Q: How does a nanobody grip a patch of helices and loops where greasy side chains lie among charges and exposed backbone? Burying the first is favorable, but covering the others costs energy unless they find polar partners. The target is an ankyrin repeat domain-containing protein from Alphaproteobacteria.

Target sequence: MNPVTQKLTQHLGNLVMIRNNMAKVIARIVENEDFEALAALVDTNYDVEKVLANAVLSGKTEIVDSFVNAGWNIEVPLRKGDTLLEIASKIPGNAKMINHLAAKLSPTPL

Starting nanobody: QVQLQESGGGLVQAGGSLRLSCAASGNISSLNLVGWYRQAPGKEREFVAAILRDGSTNYADSVKGRFTISRDNAKNTVYLQMNSLKPEDTAVYYCASSSPRYWGQGTQVTVSS

In silico complex, binder last:
């Protein structure tokens, strides 16, 4: 059993404490066998918001994509009150991540 | 509820300048982020510049050094000063807030060579 799968097994009991919408996102990441996203979840004790904030701070667009593709609503503010776009916008020179997030927020203009 | 309305677009020769305005119907300083985005024909909308509640700013690499975003709280307006304009800057420019998202109607900027 690889280390990511073993860590996931250890933390299955923690899944019950995760809100329903986060649990669905985590379940989809497991279903997709997205081991890089799984490793990030284990490292934060399944704190999806911390994983996403860290990914934005470190420029890891692939981690953001993993969670958005798994159903995370990118428009919802994190517990500290900022959206991912707002967090990214506070980092000088972070245009690549800002563009990446803005593309995912592309509502039709009306 | 906050409504956003852009103005200041138009036709300008390459190398010229324009200033776009984003006027808010409510207290613009209460919005966590106001940003400018643009969409050229056949392209996806892209980020241009943002100003946050604390006054910090961020820019797309393609406009850094040429565009300046600012906020005038007394006038409830965010500005985008666009200098050294290039034909590649031709687009409809939108201002938008985050959480909740409000969008303006857009203003056309056309830069002729």
């Amino acid at each position: 059993m690889n280390p990511v799968t073993q860590k996931l097994t250890q933390h299955l009991g923690n899944l019950v404490m995760i809100r329903n919408n986060m649990a669905k996102v985590i379940a989809r990441i497991v279903e997709n066998e997205d081991f890089e996203a799984l490793a990030a979840l284990v490292d934060t004790n399944y704190d999806v918001e911390k994983v996403l904030a860290n990914a934005v701070l470190s420029g890891k667009t692939e981690i953001v994509d993993s969670f958005v593709n798994a159903g995370w609503n990118i428009e919802v503010p994190l517990r500290k009150g900022d959206t991912l776009l707002e967090i990214a916008s506070k980092i000088p020179g972070n245009a690549k991540m800002i563009n990446h997030l803005a593309a995912k927020l592309s509502p039709t203009p009306l | 509820q906050v409504q956003l309305q852009e103005s200041g677009g138009g036709l300008v020769q390459a190398g010229g300048s324009l200033r776009l305005s984003c006027a808010a119907s409510g207290n613009i300083s209460s919005l966590n982020l106001v940003g400018w985005y643009r969409q050229a024909p056949g392209k996806e909308r892209e980020f241009v510049a943002a100003i946050l509640r604390d006054g910090s700013t961020n820019y797309a690499d393609s406009v850094k050094g040429r565009f300046t975003i600012s906020r005038d709280n007394a006038k409830n307006t965010v500005y985008l000063q666009m200098n050294s304009l290039k034909p590649e800057d031709t687009a409809v420019y939108y201002c938008a807030s985050s959480s909740p998202r409000y969008w303006g109607q857009g203003t056309q900027v056309t830069v002729s060579s």

A: All structures and outcomes here are predicted, not measured. Residues are numbered sequentially along each chain, without an antibody scheme. Each step mutates the baseline, the best design so far, which is initially the starting nanobody.

Q: What do N58Q and Y59K do in the binder's CDR2 loop?

A: They make binding less likely, by the model, and leave no reliable pose. In the baseline, Asn58 hydrogen-bonds to the backbone of the target's Ser89 and Ile91 and rests on Ile98, while Tyr59 only grazes Ala95. Glutamine keeps the amide but adds a carbon, so it may overshoot those backbone partners.

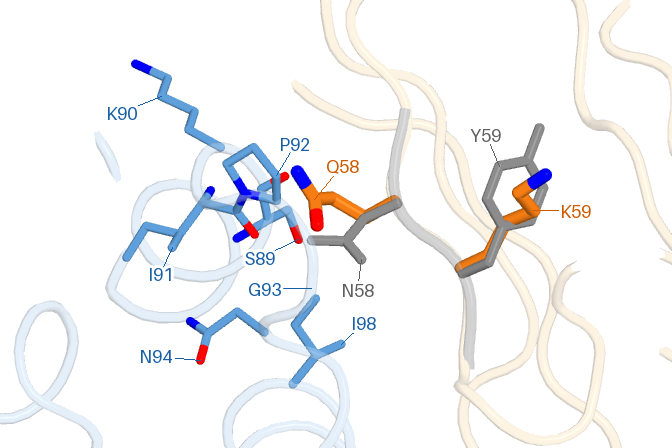
N58Q and Y59K near target Ser89, Ile91 and Ile98, with old side chains gray, new ones orange and target residues blue. Here and below, any dashes link polar atoms that lie close in one sampled model; only those that persist from model to model count as bonds in the text.

Q: What about N32L in CDR1 with S99Y in CDR3?

A: This variant is less likely to bind, and the model cannot place it with confidence. The binder's Asn32 lies against the target's Glu86, and Ser99 brushes Pro77, Thr83 and Glu86. Leucine offers that acid no polar partner, and tyrosine may crowd it.

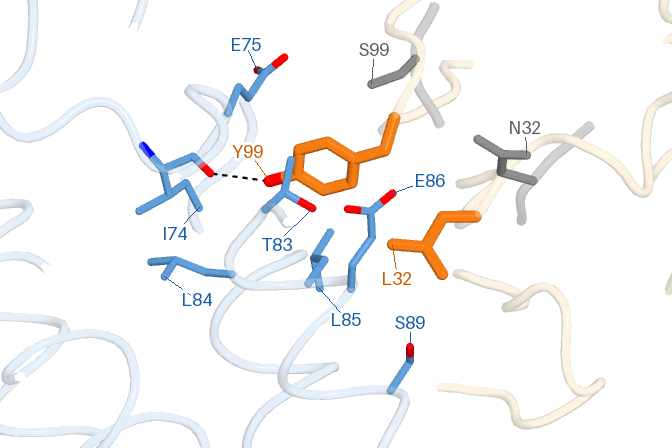
S99Y and N32L around target Thr83, Leu85 and Glu86.

Q: And N32T with L33I, both in CDR1?

A: Predicted binding becomes less likely, with the pose uncertain. Both original residues rest against the target's Glu86. Threonine and isoleucine branch right beside the backbone, which could alter the loop's fit.

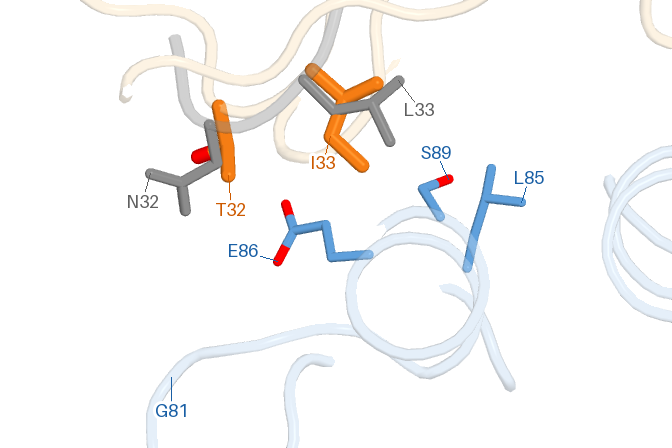
L33I and N32T beside target Gly81, Leu85, Glu86 and Ser89.

Q: How does N32K fare with R101M in CDR3?

A: By the model, the pair is more likely to bind, and it becomes the baseline. The binder's Lys32 keeps the contact with the target's Glu86, and adds a salt bridge to Asp82 and a hydrogen bond to the Gly81 backbone. A long, positive side chain plausibly suits this acidic corner.

Met101 gives up arginine's salt bridge to the target's Glu75 but packs against Leu85 as well as Leu105. The binder's Leu33 also gains contact with Ser89, and Ser99 a hydrogen bond to Glu86. Either mutation could account for the gain.

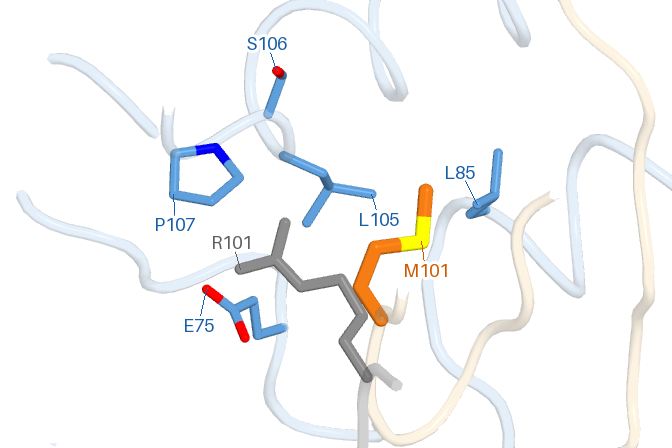
R101M among target Glu75, Leu85 and Leu105.

Q: What follows from L33E and N58V?

A: Binding is far less likely, by the model, and no dependable pose emerges. The binder's Leu33 touches the target's Leu85, Glu86 and Ser89, so glutamate would put a charge beside both a greasy residue and another acid. Valine's side chain cannot make Asn58's hydrogen bonds to the target backbone, which now include Gly93.

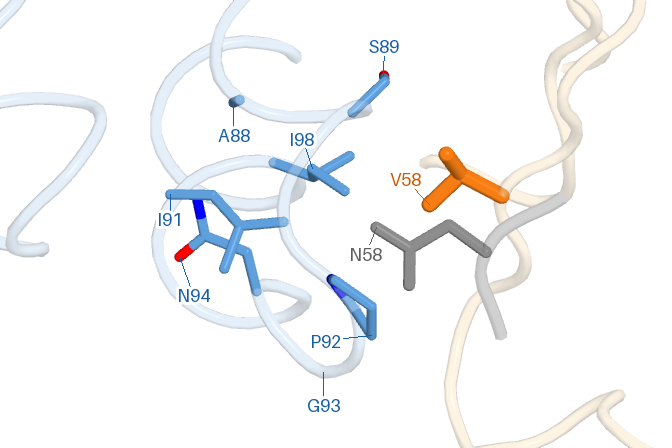
N58V beside target Ser89, Ile91 and Gly93.

Q: Suppose the mutations are N58Y and M101E?

A: The modelled chance of binding falls sharply, and the pose is unresolved. Tyrosine is probably too bulky to reproduce Asn58's bonds to the target backbone. Glutamate brings a charge where Met101 meets the target's Leu85 and Leu105, with acidic Glu75 nearby.

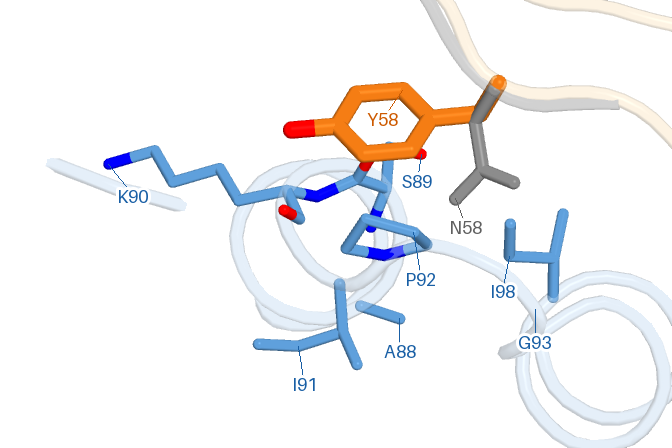
N58Y near target Ser89, Ile91, Gly93 and Ile98.

Q: What happens with N58R and S99H?

A: The model finds this design much less likely to bind and gives it no firm placement. Arginine can donate hydrogen bonds, but at a far longer reach than Asn58 uses for the target's backbone. Histidine may also disturb Ser99's bond to the target's Glu86.

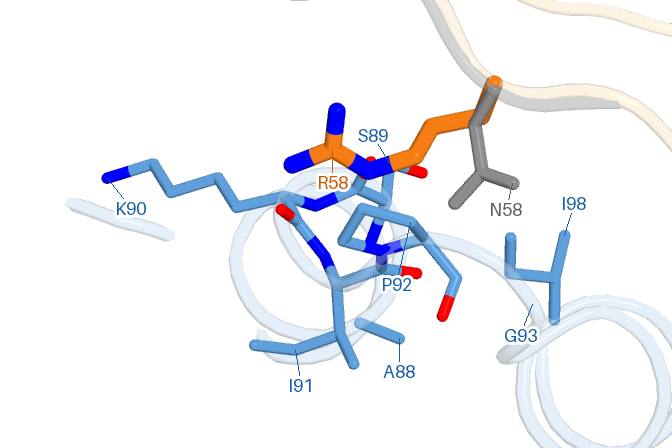
N58R alongside target Ser89, Ile91 and Gly93.

Q: Where do P100L and M101T, neighbors in CDR3, lead?

A: To a design more likely to bind, by the model, and both carry into the baseline. The binder's Pro100 has no lasting contact, whereas Leu100 packs against the target's Leu85, Ala102 and Leu105. Thr101 lets go of the two leucines that methionine touches. The hydrophobic contact thus moves one position along, perhaps covering the patch better. Elsewhere, the binder's Trp103 gains a hydrogen bond to Ser106, and Ser99 loses its bond to Glu86.

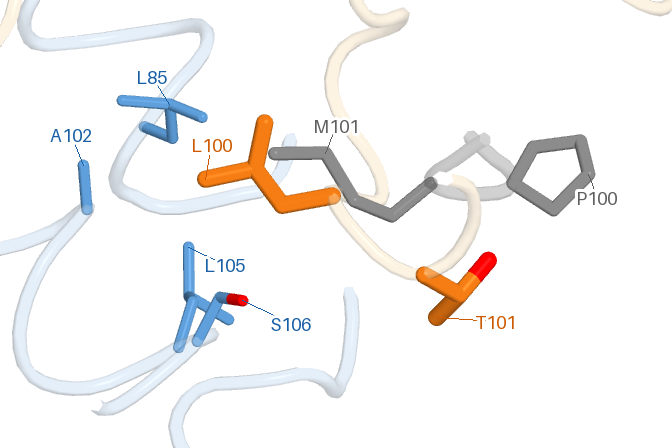
P100L and M101T facing target Leu85, Ala102 and Leu105.

Q: What is the effect of K32H with L52E in CDR2?

A: Binding becomes far less likely in the prediction, with no trustworthy pose. The binder's Lys32 now forms salt bridges with both Asp82 and Glu86 of the target, which shorter, mostly neutral histidine would struggle to keep. Glutamate replaces Leu52, which lies against the target's Ser89 and Lys90, but its share of the loss is unknown.

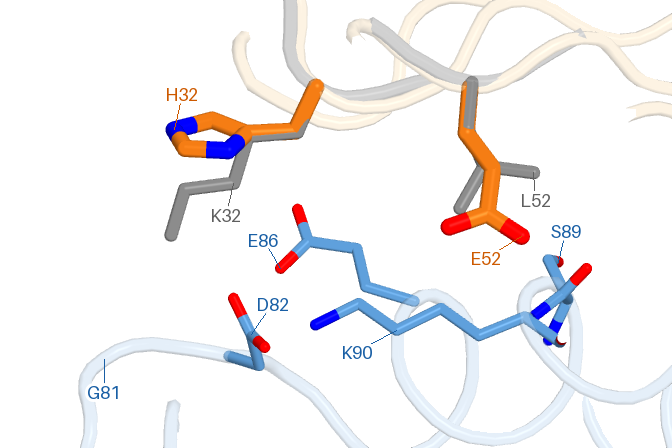
K32H and L52E near target Asp82, Glu86, Ser89 and Lys90.

Q: And L33F together with N58R?

A: This one is less likely to bind, by the model, and it docks differently. The binder's residue 33 leaves the target's Leu85 for Phe35 and Leu38. Arg58 abandons asparagine's backbone bonds, forming a salt bridge with the target's Glu33 and leaning on Phe35. These contacts belong to another surface and apparently do not make up for those lost.

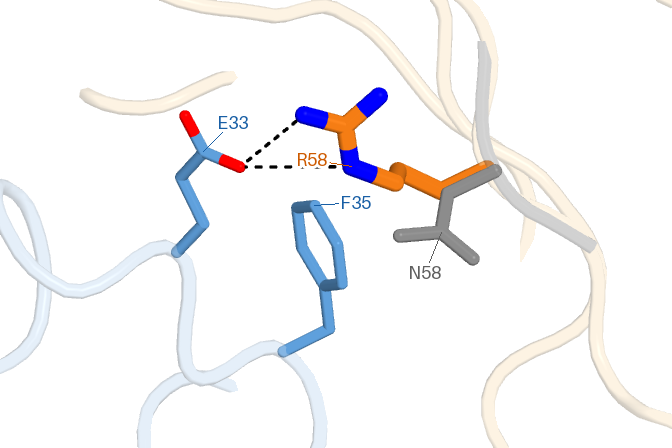
N58R with target Glu33 and Phe35.

Q: How do L52D and S56I in CDR2 turn out?

A: The model rates them more likely to bind, so both join the baseline. The binder's Asp52 only skims the target's Ser89 and Lys90, where leucine packs. However, Ile56 settles against Lys90 and Pro92, where serine has no stable contact, and Asn58 adds a bond to the Asn94 backbone. Proline's ring and lysine's carbon chain are plausible partners for isoleucine. An acid at binder position 52 is evidently tolerable in this pairing.

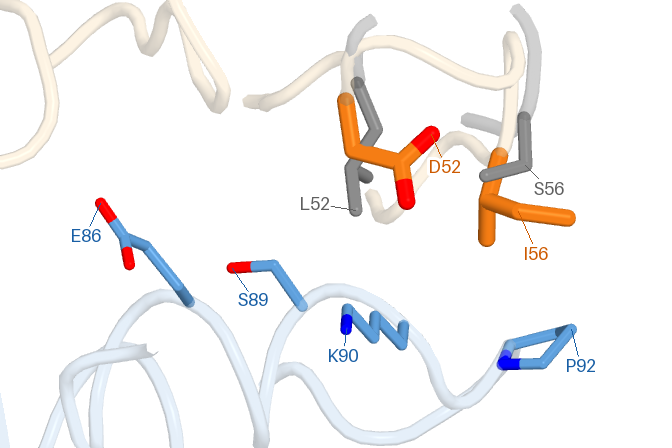
L52D and S56I beside target Ser89, Lys90 and Pro92.

Q: What comes of T57I in CDR2 and L100Y?

A: A lower likelihood of binding, by the model. The binder's Thr57 just brushes the target's Pro92, and isoleucine holds no contact there. Tyr100 keeps none of leucine's steady packing on the target's Leu85, Ala102 and Leu105. That looks like the larger loss, perhaps because a rigid ring with a hydroxyl fits the patch poorly.

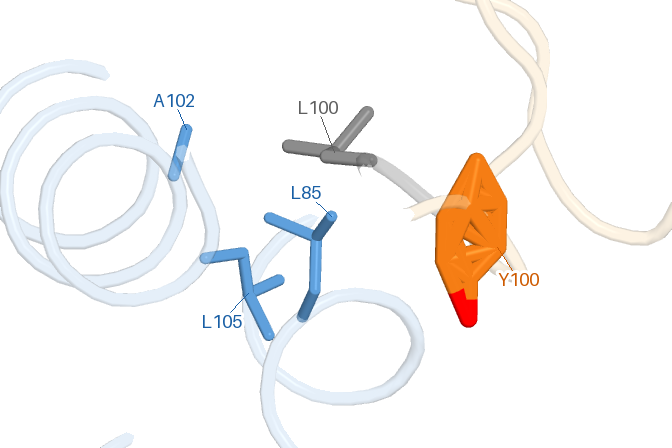
L100Y by target Leu85, Ala102 and Leu105.

Q: What about L33F with Y59F?

A: The design is about as likely to bind as before, by the model, so the baseline stands. The binder's Phe33 keeps leucine's contacts with the target's Leu85 and Ser89 and also reaches Ile98, without evident benefit. Phe59 grazes Ala95 just as tyrosine does. Since phenylalanine fits at 33 here, the earlier change of pose more plausibly reflects N58R, although the baseline differs.

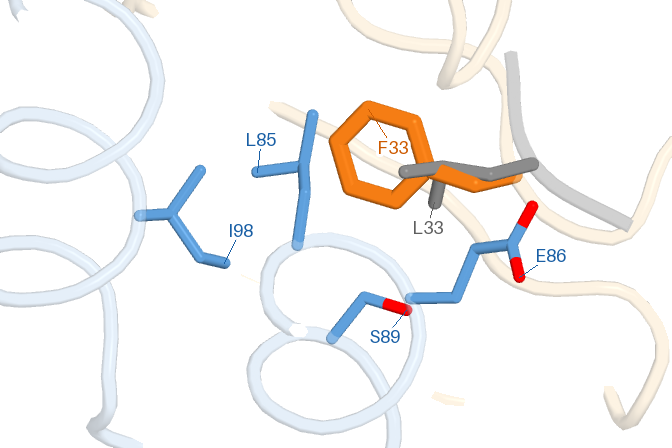
L33F among target Leu85, Ser89 and Ile98.

Q: What do K32P and N58D give?

A: A variant far less likely to bind, by the model, with no settled pose. Proline cannot supply Lys32's salt bridges or its bond to the target's Gly81. Aspartate matches Asn58 in size but lacks its side-chain hydrogen donor, so it may repel backbone carbonyls along the target's Ser89 to Asn94 stretch.

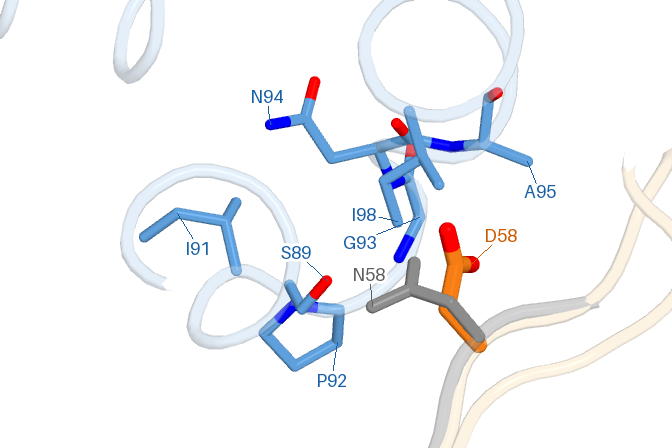
K32P's companion mutation, N58D, beside target Ser89, Ile91, Gly93 and Asn94.

Q: And S98V with T101I in CDR3?

A: Predicted binding is much less likely, and the placement is unreliable. The binder's Ser98 hydrogen-bonds to the target's Glu86, and valine has no hydroxyl for that job. Thr101 hardly meets the target's Glu75, so the serine is the likelier cause.

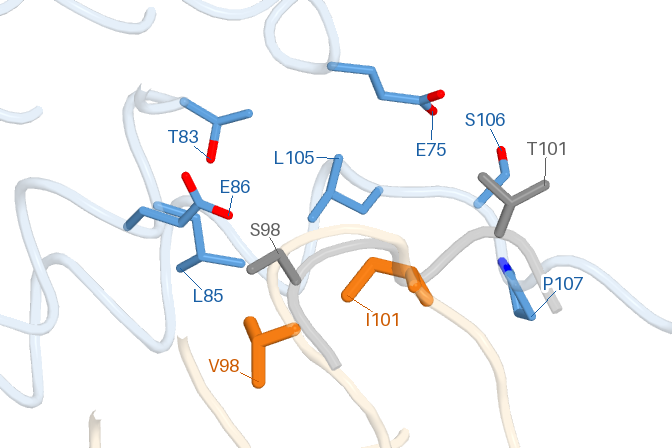
S98V and T101I near target Glu75, Leu85, Glu86 and Leu105.

Q: How does the model treat I56R and S98K?

A: As far less likely to bind, without a convincing pose. Arginine trades Ile56's packing on the target's Lys90 and Pro92 for a positive charge near that lysine. Lys98 could in principle pair with the target's Glu86, but may be too long for the space serine occupies.

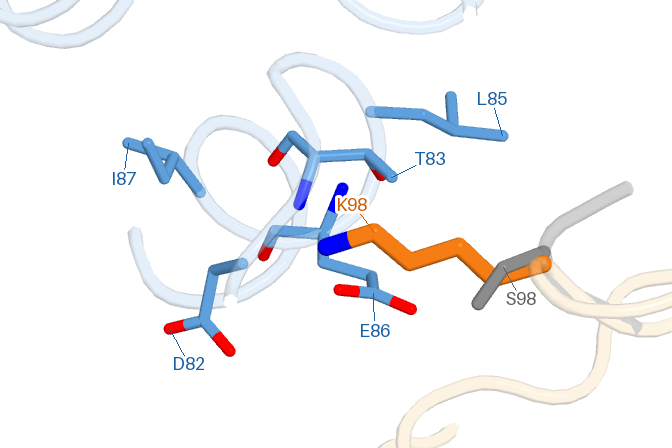
S98K near target Asp82, Leu85 and Glu86.

Q: What happens with K32L and L33I?

A: The likelihood of binding drops steeply, by the model, and the pose is in doubt. Leucine removes the charge that Lys32 presents to the target's Asp82 and Glu86. Isoleucine may also upset Leu33's fit against the target's Leu85 and Ser89.

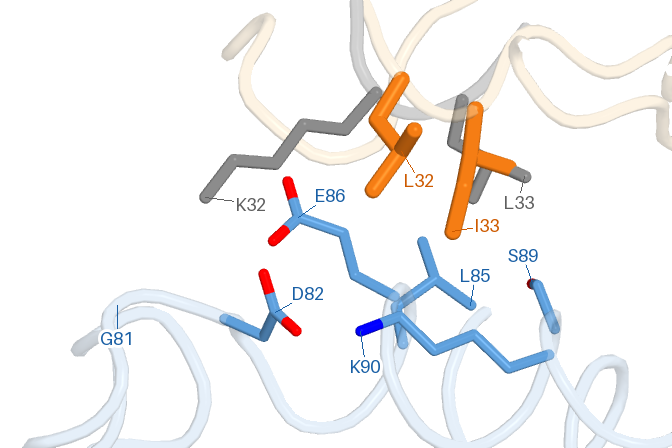
K32L and L33I around target Asp82, Leu85, Glu86 and Ser89.

Q: Which design is best overall?

A: The baseline carrying N32K, L52D, S56I, P100L and R101T, the last by way of methionine. By the model it is far more likely to bind than the start, and its interface is confidently predicted.

Final nanobody: QVQLQESGGGLVQAGGSLRLSCAASGNISSLKLVGWYRQAPGKEREFVAAIDRDGITNYADSVKGRFTISRDNAKNTVYLQMNSLKPEDTAVYYCASSSLTYWGQGTQVTVSS

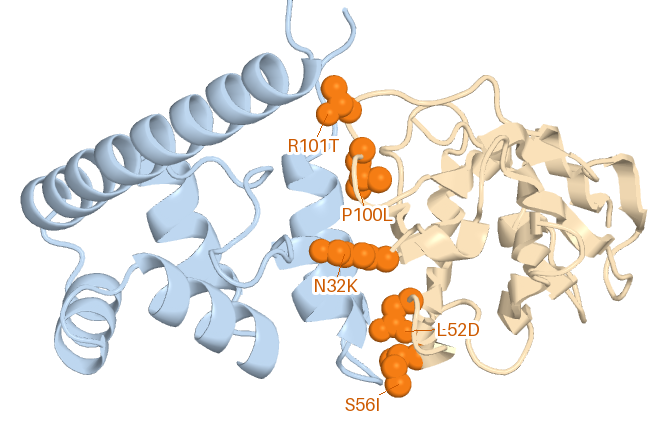
The final complex, with the target pale blue, the binder pale orange and side chains that differ from the start as orange spheres.

Q: What does this target want from a binder?

A: The mutations come in pairs, so single-position preferences are inferences. The predictions favor a long, positive Lys32 facing the target's Asp82 and Glu86, with a small hydroxyl, Ser98, also bonding to Glu86. They favor Asn58, whose short amide meets the backbone of the target's Ser89, Ile91, Gly93 and Asn94. Every variant replacing it fares worse.

Around these polar anchors, they favor hydrophobic packing: the binder's Leu100 on Leu85, Ala102 and Leu105, Ile56 on Lys90 and Pro92, and leucine or phenylalanine at 33 on Leu85 and Ser89. The unmutated framework contributes too, with Tyr37 on the target's Ala102 and Phe47 on Ala95, Ile98 and Asn99, bonding to the last through its backbone.

The predictions argue against losing the charge at binder position 32, changing the amide at 58, enlarging 98, placing tyrosine at 100, or putting charges at 33 and 56.